The binder covers a highly charged surface of a DUF2508 family protein from Bacillaceae, made of two helical stretches and their adjoining loops. It is an antibody Fv, with residues numbered sequentially along each chain. Every structure and outcome here is a computed prediction, and none comes from a laboratory measurement.

Target sequence: MEKSDLGFLKRQVRSIKMSRRKKEKVNEKIDEMMNAVEQSSMDNGKIMEQFQQILTIIKSEKKVPRYTTEKSSQHKWALSRIKRLYRQQKSNMG

Starting design: VH: DVKLQESGGGLVQPGGSLKLSCAASGFTFSNFDMSWVRQTPEKRLEWVAYIFSSGRTTYYPDTVKGRFTISRDNAKNTLYLQMNSLKEDTAMYYCARDLYSDTSPDEGAVWGAGTTVTVSS VL: DIQMTQSPSSLSASLGGKVTITCKASQDIDDYLAWYQHKPGKGPRLLIHYADTLEPGIPSRFSGSGSGRDYSFSISNLEPEDIATYYCLQEWEGWTFGGGTKLEIK

A model of the two together, with the target as the first chain:
């Protein structure tokens, strides 16, 4: 997991439709991961645990926003990109 | 046996201060966001403070911002509410665990039975 | 701030009957609406979150529906244990409870 991957993740989260509280919680976790990567203070396994917690928060949305709006389309694409990033990073661990 | 137990309520004069505590047991406290909610004498519920599982991010409505401080000690499984400059704050105060954890999308919300704060004028 | 208008403020119904409570938000809250039950001497109990998702351990006679600004909560097959005050809560931006509905069984 590189700092550029975390920057990409943070940008995708901007397009996720969820409550203000949940969005701020996800951003807090991303900032912690970015600091940890910069300082080499957290191993890849722990960084992936944080990423999994972010997915848990996003997946607590049991309904996908309606497809008929620009914002709902952006949400769907952003979520797909976040899931792809997770799979790539999990595959790189092993 | 998930349990939340509030304490520290009582009678206080206007302008006074009071600190509430909430002891948590039966779950991994450090994985959950926590909040304080109050019920007024008019039976309205009002969210008054919220804190992330990390302890670093907090939220308050304008009615209490600058007067109340939520905090947590994850090593002691305890949530706190410091209340200063008390005025129209008479209520039953509840400690509440959010339904989401850092590891699960729905573990259920849990509330304590509350502690009474009375601000006599 | 998001305002929540809950109706009715009180109601009375017969055992085995059905009641419906509504909440209207001052803006779209994107299904970020919960329903709580509150009995004297106890903490509030979450019944439904995200408009229609029943919490674990809550009987299926409780239900929620709605979207956008308009939300409904129903209890069917009313039982004596359902005597309580019920509140909606929006969590989209900040936190706002509805004014509550006191349910009595006649």
């Amino acid at each position: 997991m590189e700092k550029s991957d975390l920057g990409f993740l943070k940008r995708q989260v901007r397009s996720i439709k969820m409550s203000r509280r949940k969005k701020e919680k996800v951003n807090e976790k991303i900032d912690e991961m970015m600091n940890a990567v910069e300082q080499s203070s957290m191993d890849n396994g722990k960084i992936m645990e944080q990423f999994q917690q972010i997915l848990t928060i996003i997946k607590s949305e049991k309904k996908v926003p309606r497809y008929t709006t620009e914002k709902s389309s952006q949400h769907k694409w952003a979520l797909s990109r976040i899931k792809r990033l997770y799979r790539q990073q999990k595959s790189n661990m092993g | 046996d998930v349990k939340l137990q509030e304490s520290g309520g009582g009678l206080v004069q206007p302008g006074g201060s009071l600190k509430l505590s909430c002891a948590a047991s039966g779950f991994t406290f450090s994985n959950f966001d926590m909040s304080w909610v109050r019920q007024t004498p008019e039976k309205r519920l009002e969210w008054v403070a919220y804190i992330f599982s990390s302890g670093r991010t907090t939220y308050y409505p304008d009615t209490v911002k600058g007067r109340f401080t939520i905090s947590r000690d994850n090593a002691k499984n305890t949530l706190y509410l410091q209340m200063n400059s008390l005025k129209e704050d008479t209520a039953m105060y509840y400690c509440a665990r959010d339904l989401y954890s850092d590891t699960s999308p729905d573990e259920g919300a849990v509330w304590g039975a509350g502690t009474t704060v009375t601000v006599s004028s | 701030d998001i305002q929540m208008t809950q109706s009715p403020s009180s109601l009375s119904a017969s055992l085995g009957g059905k009641v419906t409570i509504t909440c209207k938000a001052s803006q779209d809250i994107d299904d970020y609406l919960a329903w709580y039950q509150h009995k004297p001497g106890k903490g509030p109990r979450l019944l439904i979150h995200y408009a229609d998702t029943l919490e674990p351990g809550i009987p299926s006679r409780f239900s929620g529906s709605g979207s956008g600004r308009d939300y409904s909560f129903s209890i069917s097959n009313l039982e004596p244990e359902d005597i309580a005050t019920y509140y909606c809560l929006q969590e989209w931006e900040g936190w706002t409870f509805g004014g509550g509905t006191k349910l009595e069984i006649k």

At the start, the heavy chain's CDR-H2 loop lies along the target helix from Arg21 to Glu32, while CDR-H3 reaches across to target Gln53 and Ser60. The light chain covers target Lys17 to Lys22 and Glu61 to Lys63. Each mutant is made from the best design so far and compared with it.

Problem: The claim is that light-chain Asp30Val with Tyr32Lys gives a better predicted binder than the starting design. Agree or disagree?

Solution: Agree, it is predicted to bind better, and both edits carry forward. In CDR-L1, position 30 trades a salt bridge with target Lys17 for nonpolar contact with Pro65. Position 32 gives up tyrosine's broad contact with target Met18, Ser19, Lys22 and Glu61 for a salt bridge to Glu61, despite the like charge of nearby Lys22. Either edit could be responsible.

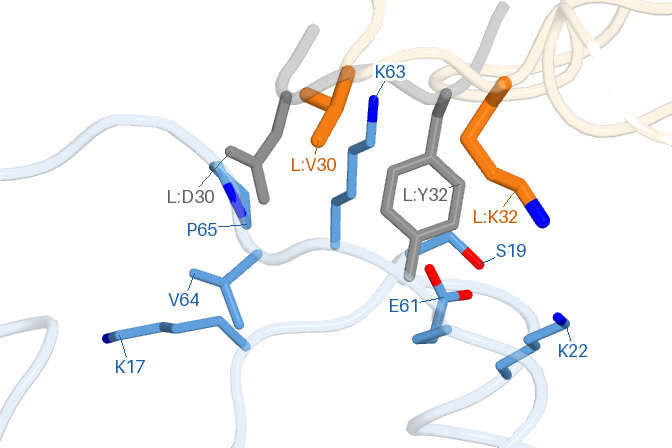
Light-chain Asp30Val and Tyr32Lys are shown near target Lys17, Glu61 and Pro65, with old side chains gray, new ones orange and target residues blue. Only one of the repeated predictions is pictured each time, with dashes for its possible hydrogen bonds; the text goes by what most predictions agree on, which may be fewer bonds.

Problem: Suppose heavy-chain Tyr50Phe and Phe52Leu are introduced. What happens to predicted binding?

Solution: It probably weakens greatly, and the complex cannot be modelled with confidence. In CDR-H2, Tyr50 normally rests against target Arg21, and Phe52 against Glu24, Lys25 and Glu28. Losing the hydroxyl of one or the flat ring of the other may spoil that fit.

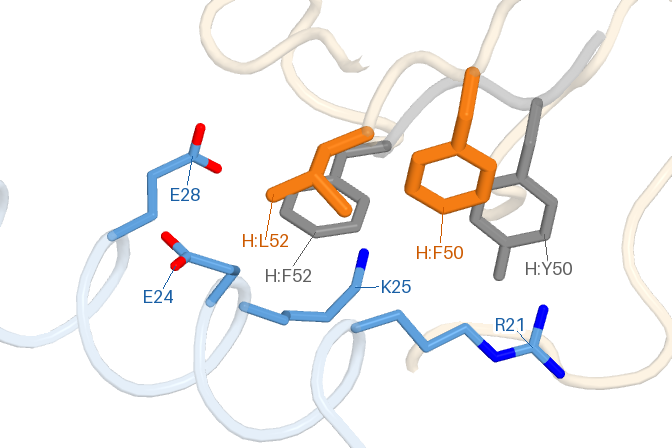
Heavy-chain Tyr50Phe and Phe52Leu are shown with target Arg21, Glu24, Lys25 and Glu28.

Problem: Would heavy-chain Asp102Leu hurt the binder's modelled grip on the target?

Solution: Yes, it is predicted to weaken binding. Asp102 in CDR-H3 forms salt bridges with target Lys25 and Lys29 and touches Gln53. Leucine only grazes these residues and nearby Ile57, so it seems to surrender the charge pairing without gaining a snug fit in this mutant.

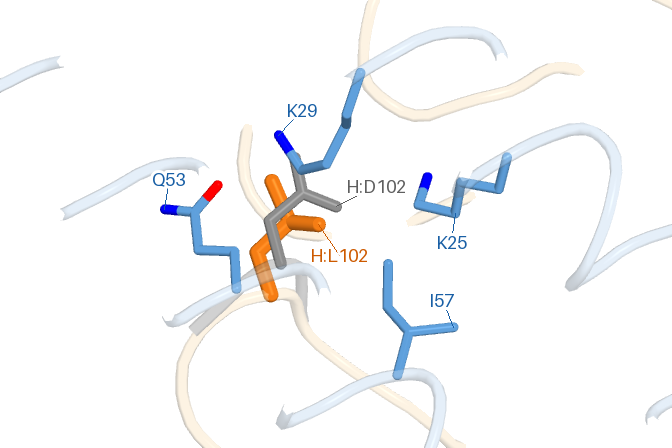
Heavy-chain Asp102Leu is shown with target Lys25, Lys29, Gln53 and Ile57.

Problem: Is predicted binding better after heavy-chain Asp106Tyr, or not?

Solution: Better, yes, and the edit is kept. Neither side chain at this CDR-H3 position makes lasting contact with the target. Neighboring Pro105 gains contact with target Lys59, while light-chain Trp95 loses Arg21. The effect may come through loop shape, but the contacts do not settle it.

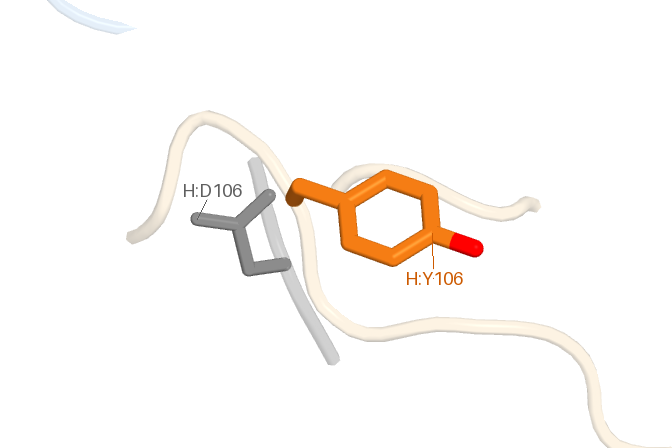
Heavy-chain Asp106Tyr is shown with no target residue close enough to draw.

Problem: The claim is that heavy-chain Ser104Tyr is predicted to outperform the best design so far. Agree or disagree?

Solution: Disagree; modelled binding is far worse. Both side chains merely brush target Thr56. Elsewhere, heavy-chain Asp33, Tyr59 and Pro105 lose close contact with target Lys25, Arg21 and Lys59, respectively, suggesting that the ring unsettles CDR-H3 and its surroundings.

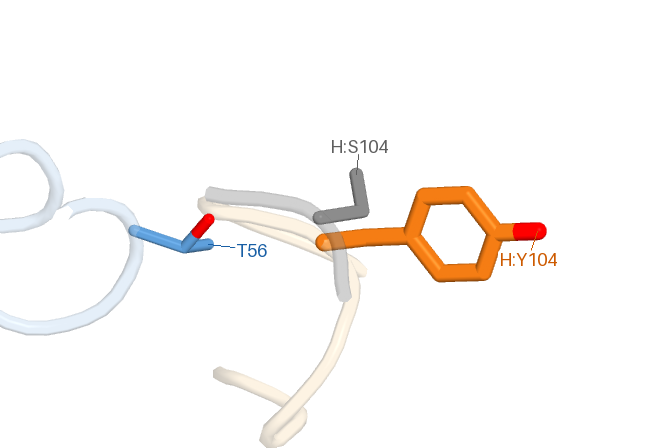
Heavy-chain Ser104Tyr is shown beside target Thr56.

Problem: Suppose the binder takes on heavy-chain Phe52Ala and light-chain Lys32Arg. How does predicted binding respond?

Solution: It probably weakens sharply, and no reliable binding arrangement emerges. Alanine removes the ring that covers target Glu24, Lys25 and Glu28, whereas arginine preserves the positive charge facing Glu61. The missing ring is the likelier cause, though the edits are not separated.

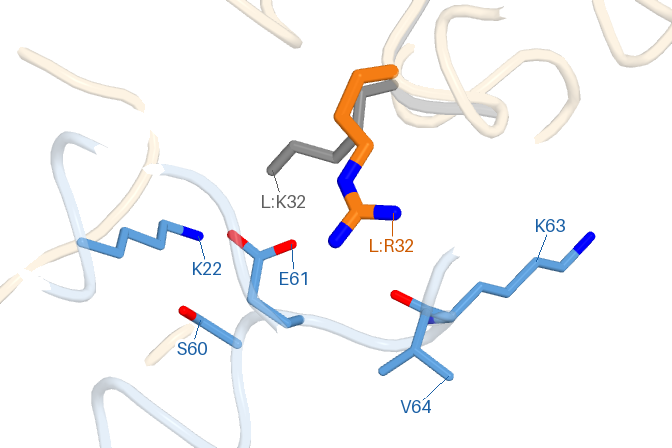
Light-chain Lys32Arg is laid onto the earlier design's pose, near target Lys22, Glu61 and Lys63.

Problem: Would heavy-chain Thr57His loosen the predicted hold on the target?

Solution: Yes, binding is expected to weaken. Histidine keeps this CDR-H2 position's hydrogen bond to target Glu28 and also presses against that residue. The added contact does not explain the decline.

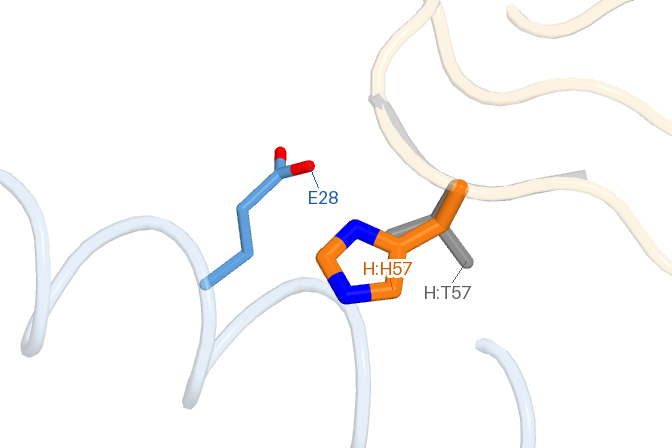
Heavy-chain Thr57His is shown beside target Glu28.

Problem: Is modelled binding better after heavy-chain Arg56Thr and light-chain Tyr50Glu, or not?

Solution: It is not; the prediction is far worse. In CDR-H2, threonine replaces salt bridges to target Glu28 and Glu32 with a hydrogen bond to Glu28. In CDR-L2, glutamate removes the ring lying against target Lys62 and Lys63 and puts a negative charge near Glu61. Both changes plausibly cost something.

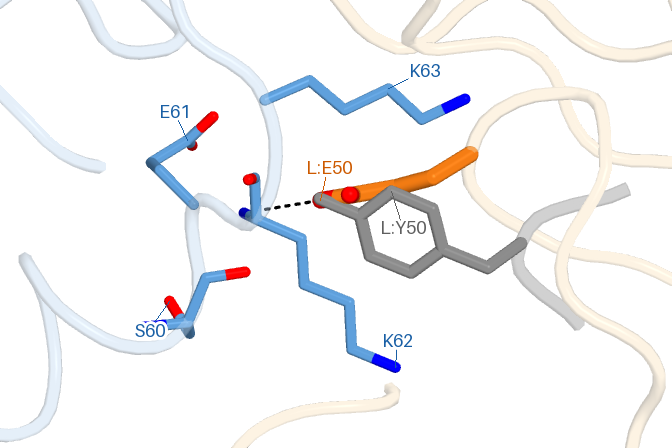
Light-chain Tyr50Glu is shown with target Ser60, Glu61, Lys62 and Lys63.

Problem: The claim is that heavy-chain Arg56Lys and Thr103Leu with light-chain Lys32Asn improve predicted binding. Agree or disagree?

Solution: Disagree; it is computed to be much worse. Heavy-chain Lys56 scarcely reaches target Glu28 and Glu32, and Leu103, like the threonine before it, only skims the target. Light-chain Asn32 reduces the Glu61 salt bridge to a hydrogen bond. Weaker charge pairing may matter, but no single edit can be blamed.

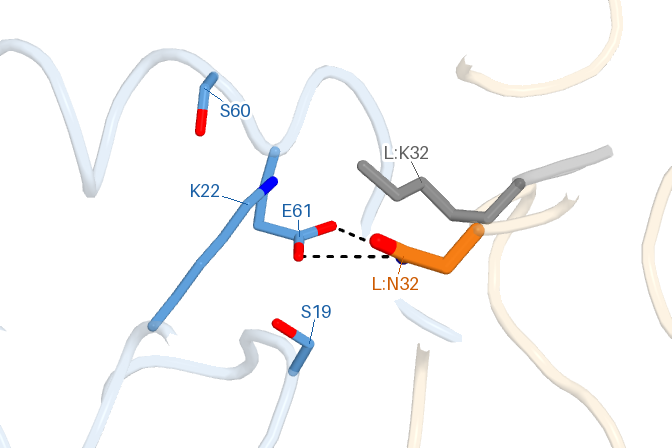
Light-chain Lys32Asn is shown with target Ser19, Lys22, Ser60 and Glu61.

Problem: Suppose light-chain Tyr50Lys is introduced. What happens to modelled binding?

Solution: It probably weakens. Tyrosine lies against target Lys62 and Lys63 and hydrogen-bonds to the Lys62 backbone, while lysine offers only a bond to the Ser60 backbone. An aromatic face likely suits the long carbon chains of those target lysines better.

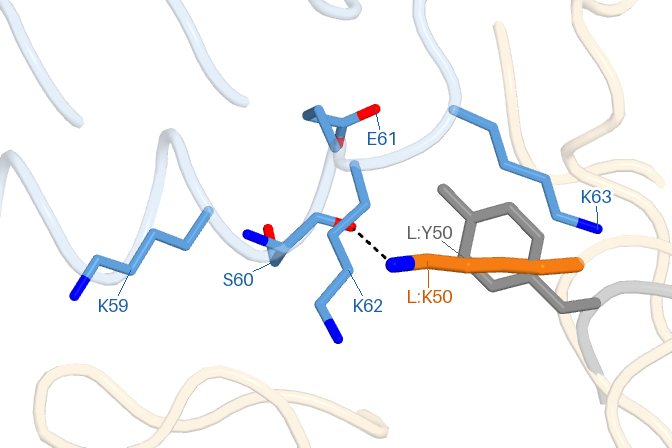
Light-chain Tyr50Lys is shown along target Lys59 to Lys63.

Problem: Would heavy-chain Ser53Gln and Asp102Leu with light-chain Glu93Tyr hurt the predicted grip?

Solution: Yes, they are predicted to weaken it severely. Heavy-chain Gln53 loses serine's hydrogen bond to target Lys25, and Leu102 keeps contact with target Gln53 but drops the bridges to Lys25 and Lys29. In CDR-L3, Tyr93 still touches target Arg20 but cannot pair with its charge. The combined loss of polar partners may explain the result.

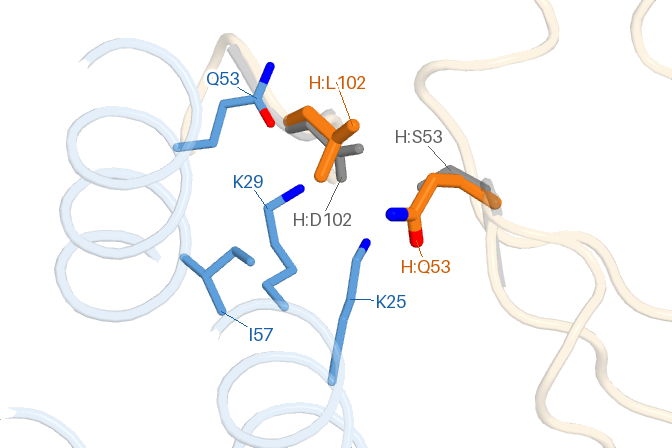
Heavy-chain Ser53Gln and Asp102Leu are shown with target Lys25, Lys29, Gln53 and Ile57.

Problem: Is predicted binding better after heavy-chain Phe52Tyr and Ser104Pro, or not?

Solution: No, it is much worse, and the model cannot place the binder with any certainty. Tyrosine adds a hydroxyl where Phe52 fits against target Glu24, Lys25 and Glu28, and proline restricts the CDR-H3 backbone near Thr56. Either could be disruptive.

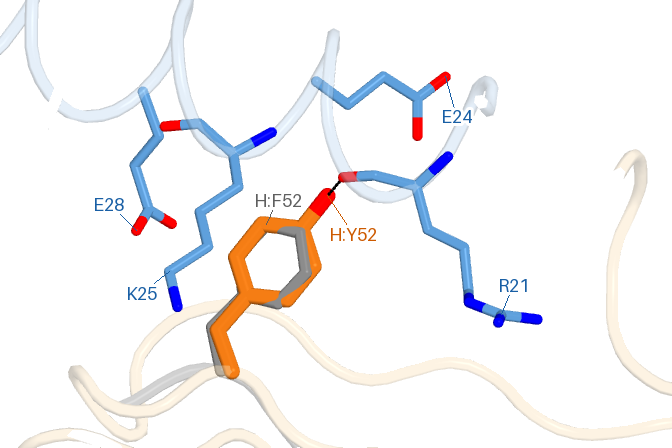
Heavy-chain Phe52Tyr is shown with target Arg21, Glu24, Lys25 and Glu28.

Problem: The claim is that heavy-chain Thr57Arg with light-chain Tyr50Gln and Glu93Gln makes a better predicted binder. Agree or disagree?

Solution: Disagree; it is predicted to bind far worse. Heavy-chain Arg57 trades the hydrogen bond with target Glu28 for a salt bridge to Glu24. Light-chain Gln50 bonds to the target backbone but loses Lys63, and Gln93 lets go of Arg20. The new bonds apparently fail to cover these losses.

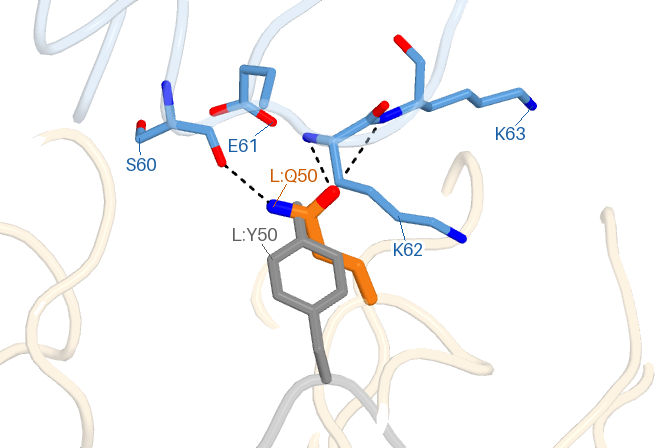
Light-chain Tyr50Gln is shown with target Ser60, Glu61, Lys62 and Lys63.

Problem: Suppose heavy-chain Arg56Ser and Ser104Leu are made together. What becomes of predicted binding?

Solution: It probably falls steeply. Ser56 hydrogen-bonds to target Glu28 but cannot replace arginine's salt bridges to Glu28 and Glu32. Leu104 gains nothing evident near target Thr56. The lost charge is a plausible cause, though leucine may contribute.

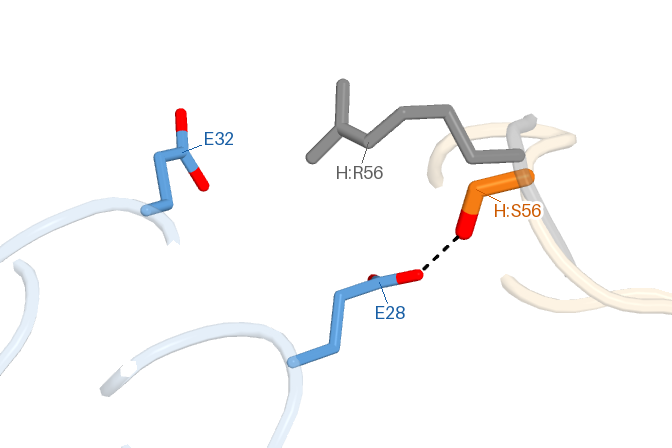
Heavy-chain Arg56Ser is shown with target Glu28 and Glu32.

Problem: Would light-chain Glu93Asp hurt the modelled grip?

Solution: No, predicted binding holds about steady, and the edit is not kept. Aspartate preserves both the close contact and the salt bridge with target Arg20, so the shorter acid appears to serve equally well.

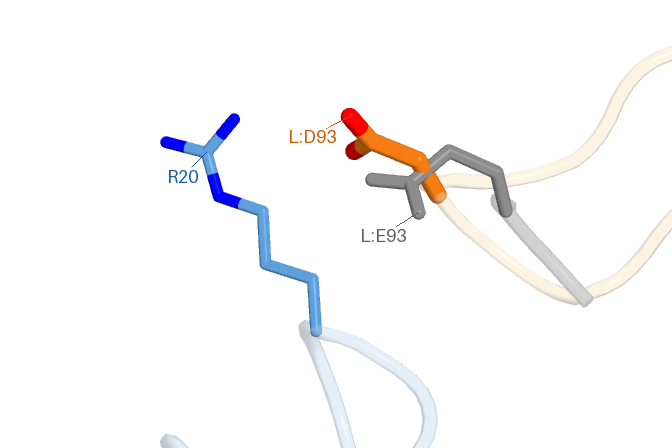
Light-chain Glu93Asp is shown beside target Arg20.

Problem: Is predicted binding better after heavy-chain Asp102Leu and Ser104Lys with light-chain Asp52Tyr, or not?

Solution: Better, yes, and all three edits carry forward. Heavy-chain Leu102 gives up its salt bridges but now settles against target Gln53 and Ile57, and Tyr100 also gains Ile57. Lys104 only brushes target Thr56. In CDR-L2, Tyr52 hydrogen-bonds to target Lys63, where aspartate had no lasting contact. Since Asp102Leu alone fares worse, the gain seems to depend on one or both companion edits.

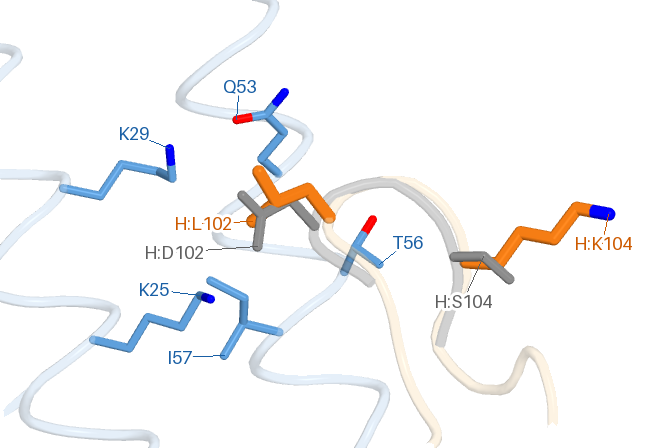
Heavy-chain Asp102Leu and Ser104Lys are shown with target Lys25, Lys29, Gln53, Thr56 and Ile57.

Problem: The claim is that heavy-chain Arg56Lys is predicted to beat the best design so far. Agree or disagree?

Solution: Disagree; predicted binding is about equal, and arginine stays. Lysine retains the salt bridge to target Glu32, though heavy-chain Leu102 loses contact with Ile57. Either positive side chain seems adequate in this design.

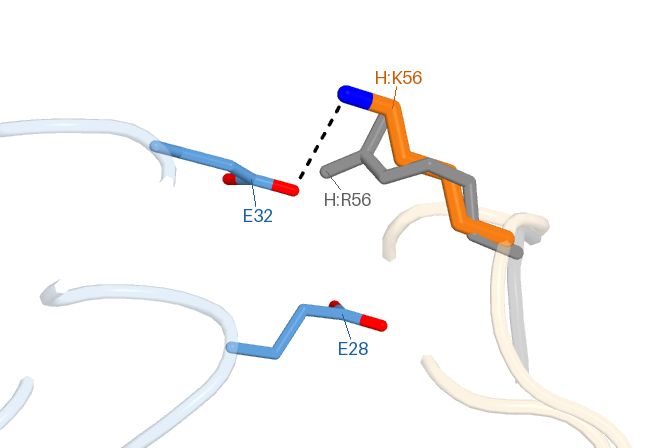
Heavy-chain Arg56Lys is shown with target Glu28 and Glu32.

The best design overall carries heavy-chain Asp102Leu, Ser104Lys and Asp106Tyr with light-chain Asp30Val, Tyr32Lys and Asp52Tyr. It is predicted to bind far better than the starting design, and its interface is modelled with confidence.

Final design: VH: DVKLQESGGGLVQPGGSLKLSCAASGFTFSNFDMSWVRQTPEKRLEWVAYIFSSGRTTYYPDTVKGRFTISRDNAKNTLYLQMNSLKEDTAMYYCARDLYSLTKPYEGAVWGAGTTVTVSS VL: DIQMTQSPSSLSASLGGKVTITCKASQDIVDKLAWYQHKPGKGPRLLIHYAYTLEPGIPSRFSGSGSGRDYSFSISNLEPEDIATYYCLQEWEGWTFGGGTKLEIK

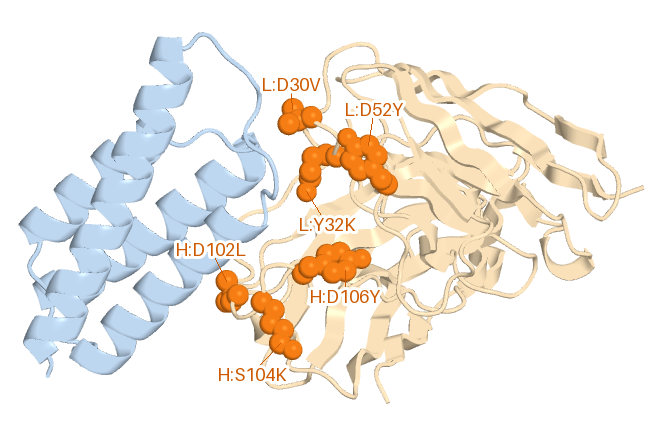
The whole final complex is shown with the target pale blue, the binder pale orange and side chains that differ from the start as orange spheres.

Along the target helix from Arg21 to Glu32, the predictions favor aromatic cover bordered by polar partners. Heavy-chain Tyr50, Phe52 and Tyr59 cover Arg21, Glu24 and Lys25, while Asp33 and Ser53 engage Lys25. Target Glu28 suits small hydrogen-bonding side chains at heavy-chain 54 and 57, and Glu32 suits arginine or lysine at 56.

Around target Ile57 and Ser60, they favor the rings of heavy-chain Tyr100 and Pro105, with Leu102 favored only alongside heavy-chain Lys104 and light-chain Tyr52. Tyrosine at heavy-chain 106 appears to help indirectly. The target loop from Lys62 to Pro65 suits light-chain tyrosines at 50 and 52, aspartate at 31 and valine at 30, and Arg20 accepts either acid at 93. Light-chain Lys32 is retained, although its bridge to Glu61 is absent from the final model.

The predictions argue against replacing light-chain Tyr50, or placing histidine at heavy-chain 57 or tyrosine at 104. They also discourage altering heavy-chain Phe52 or removing the charge at 56, though those changes appear only in combination with other edits.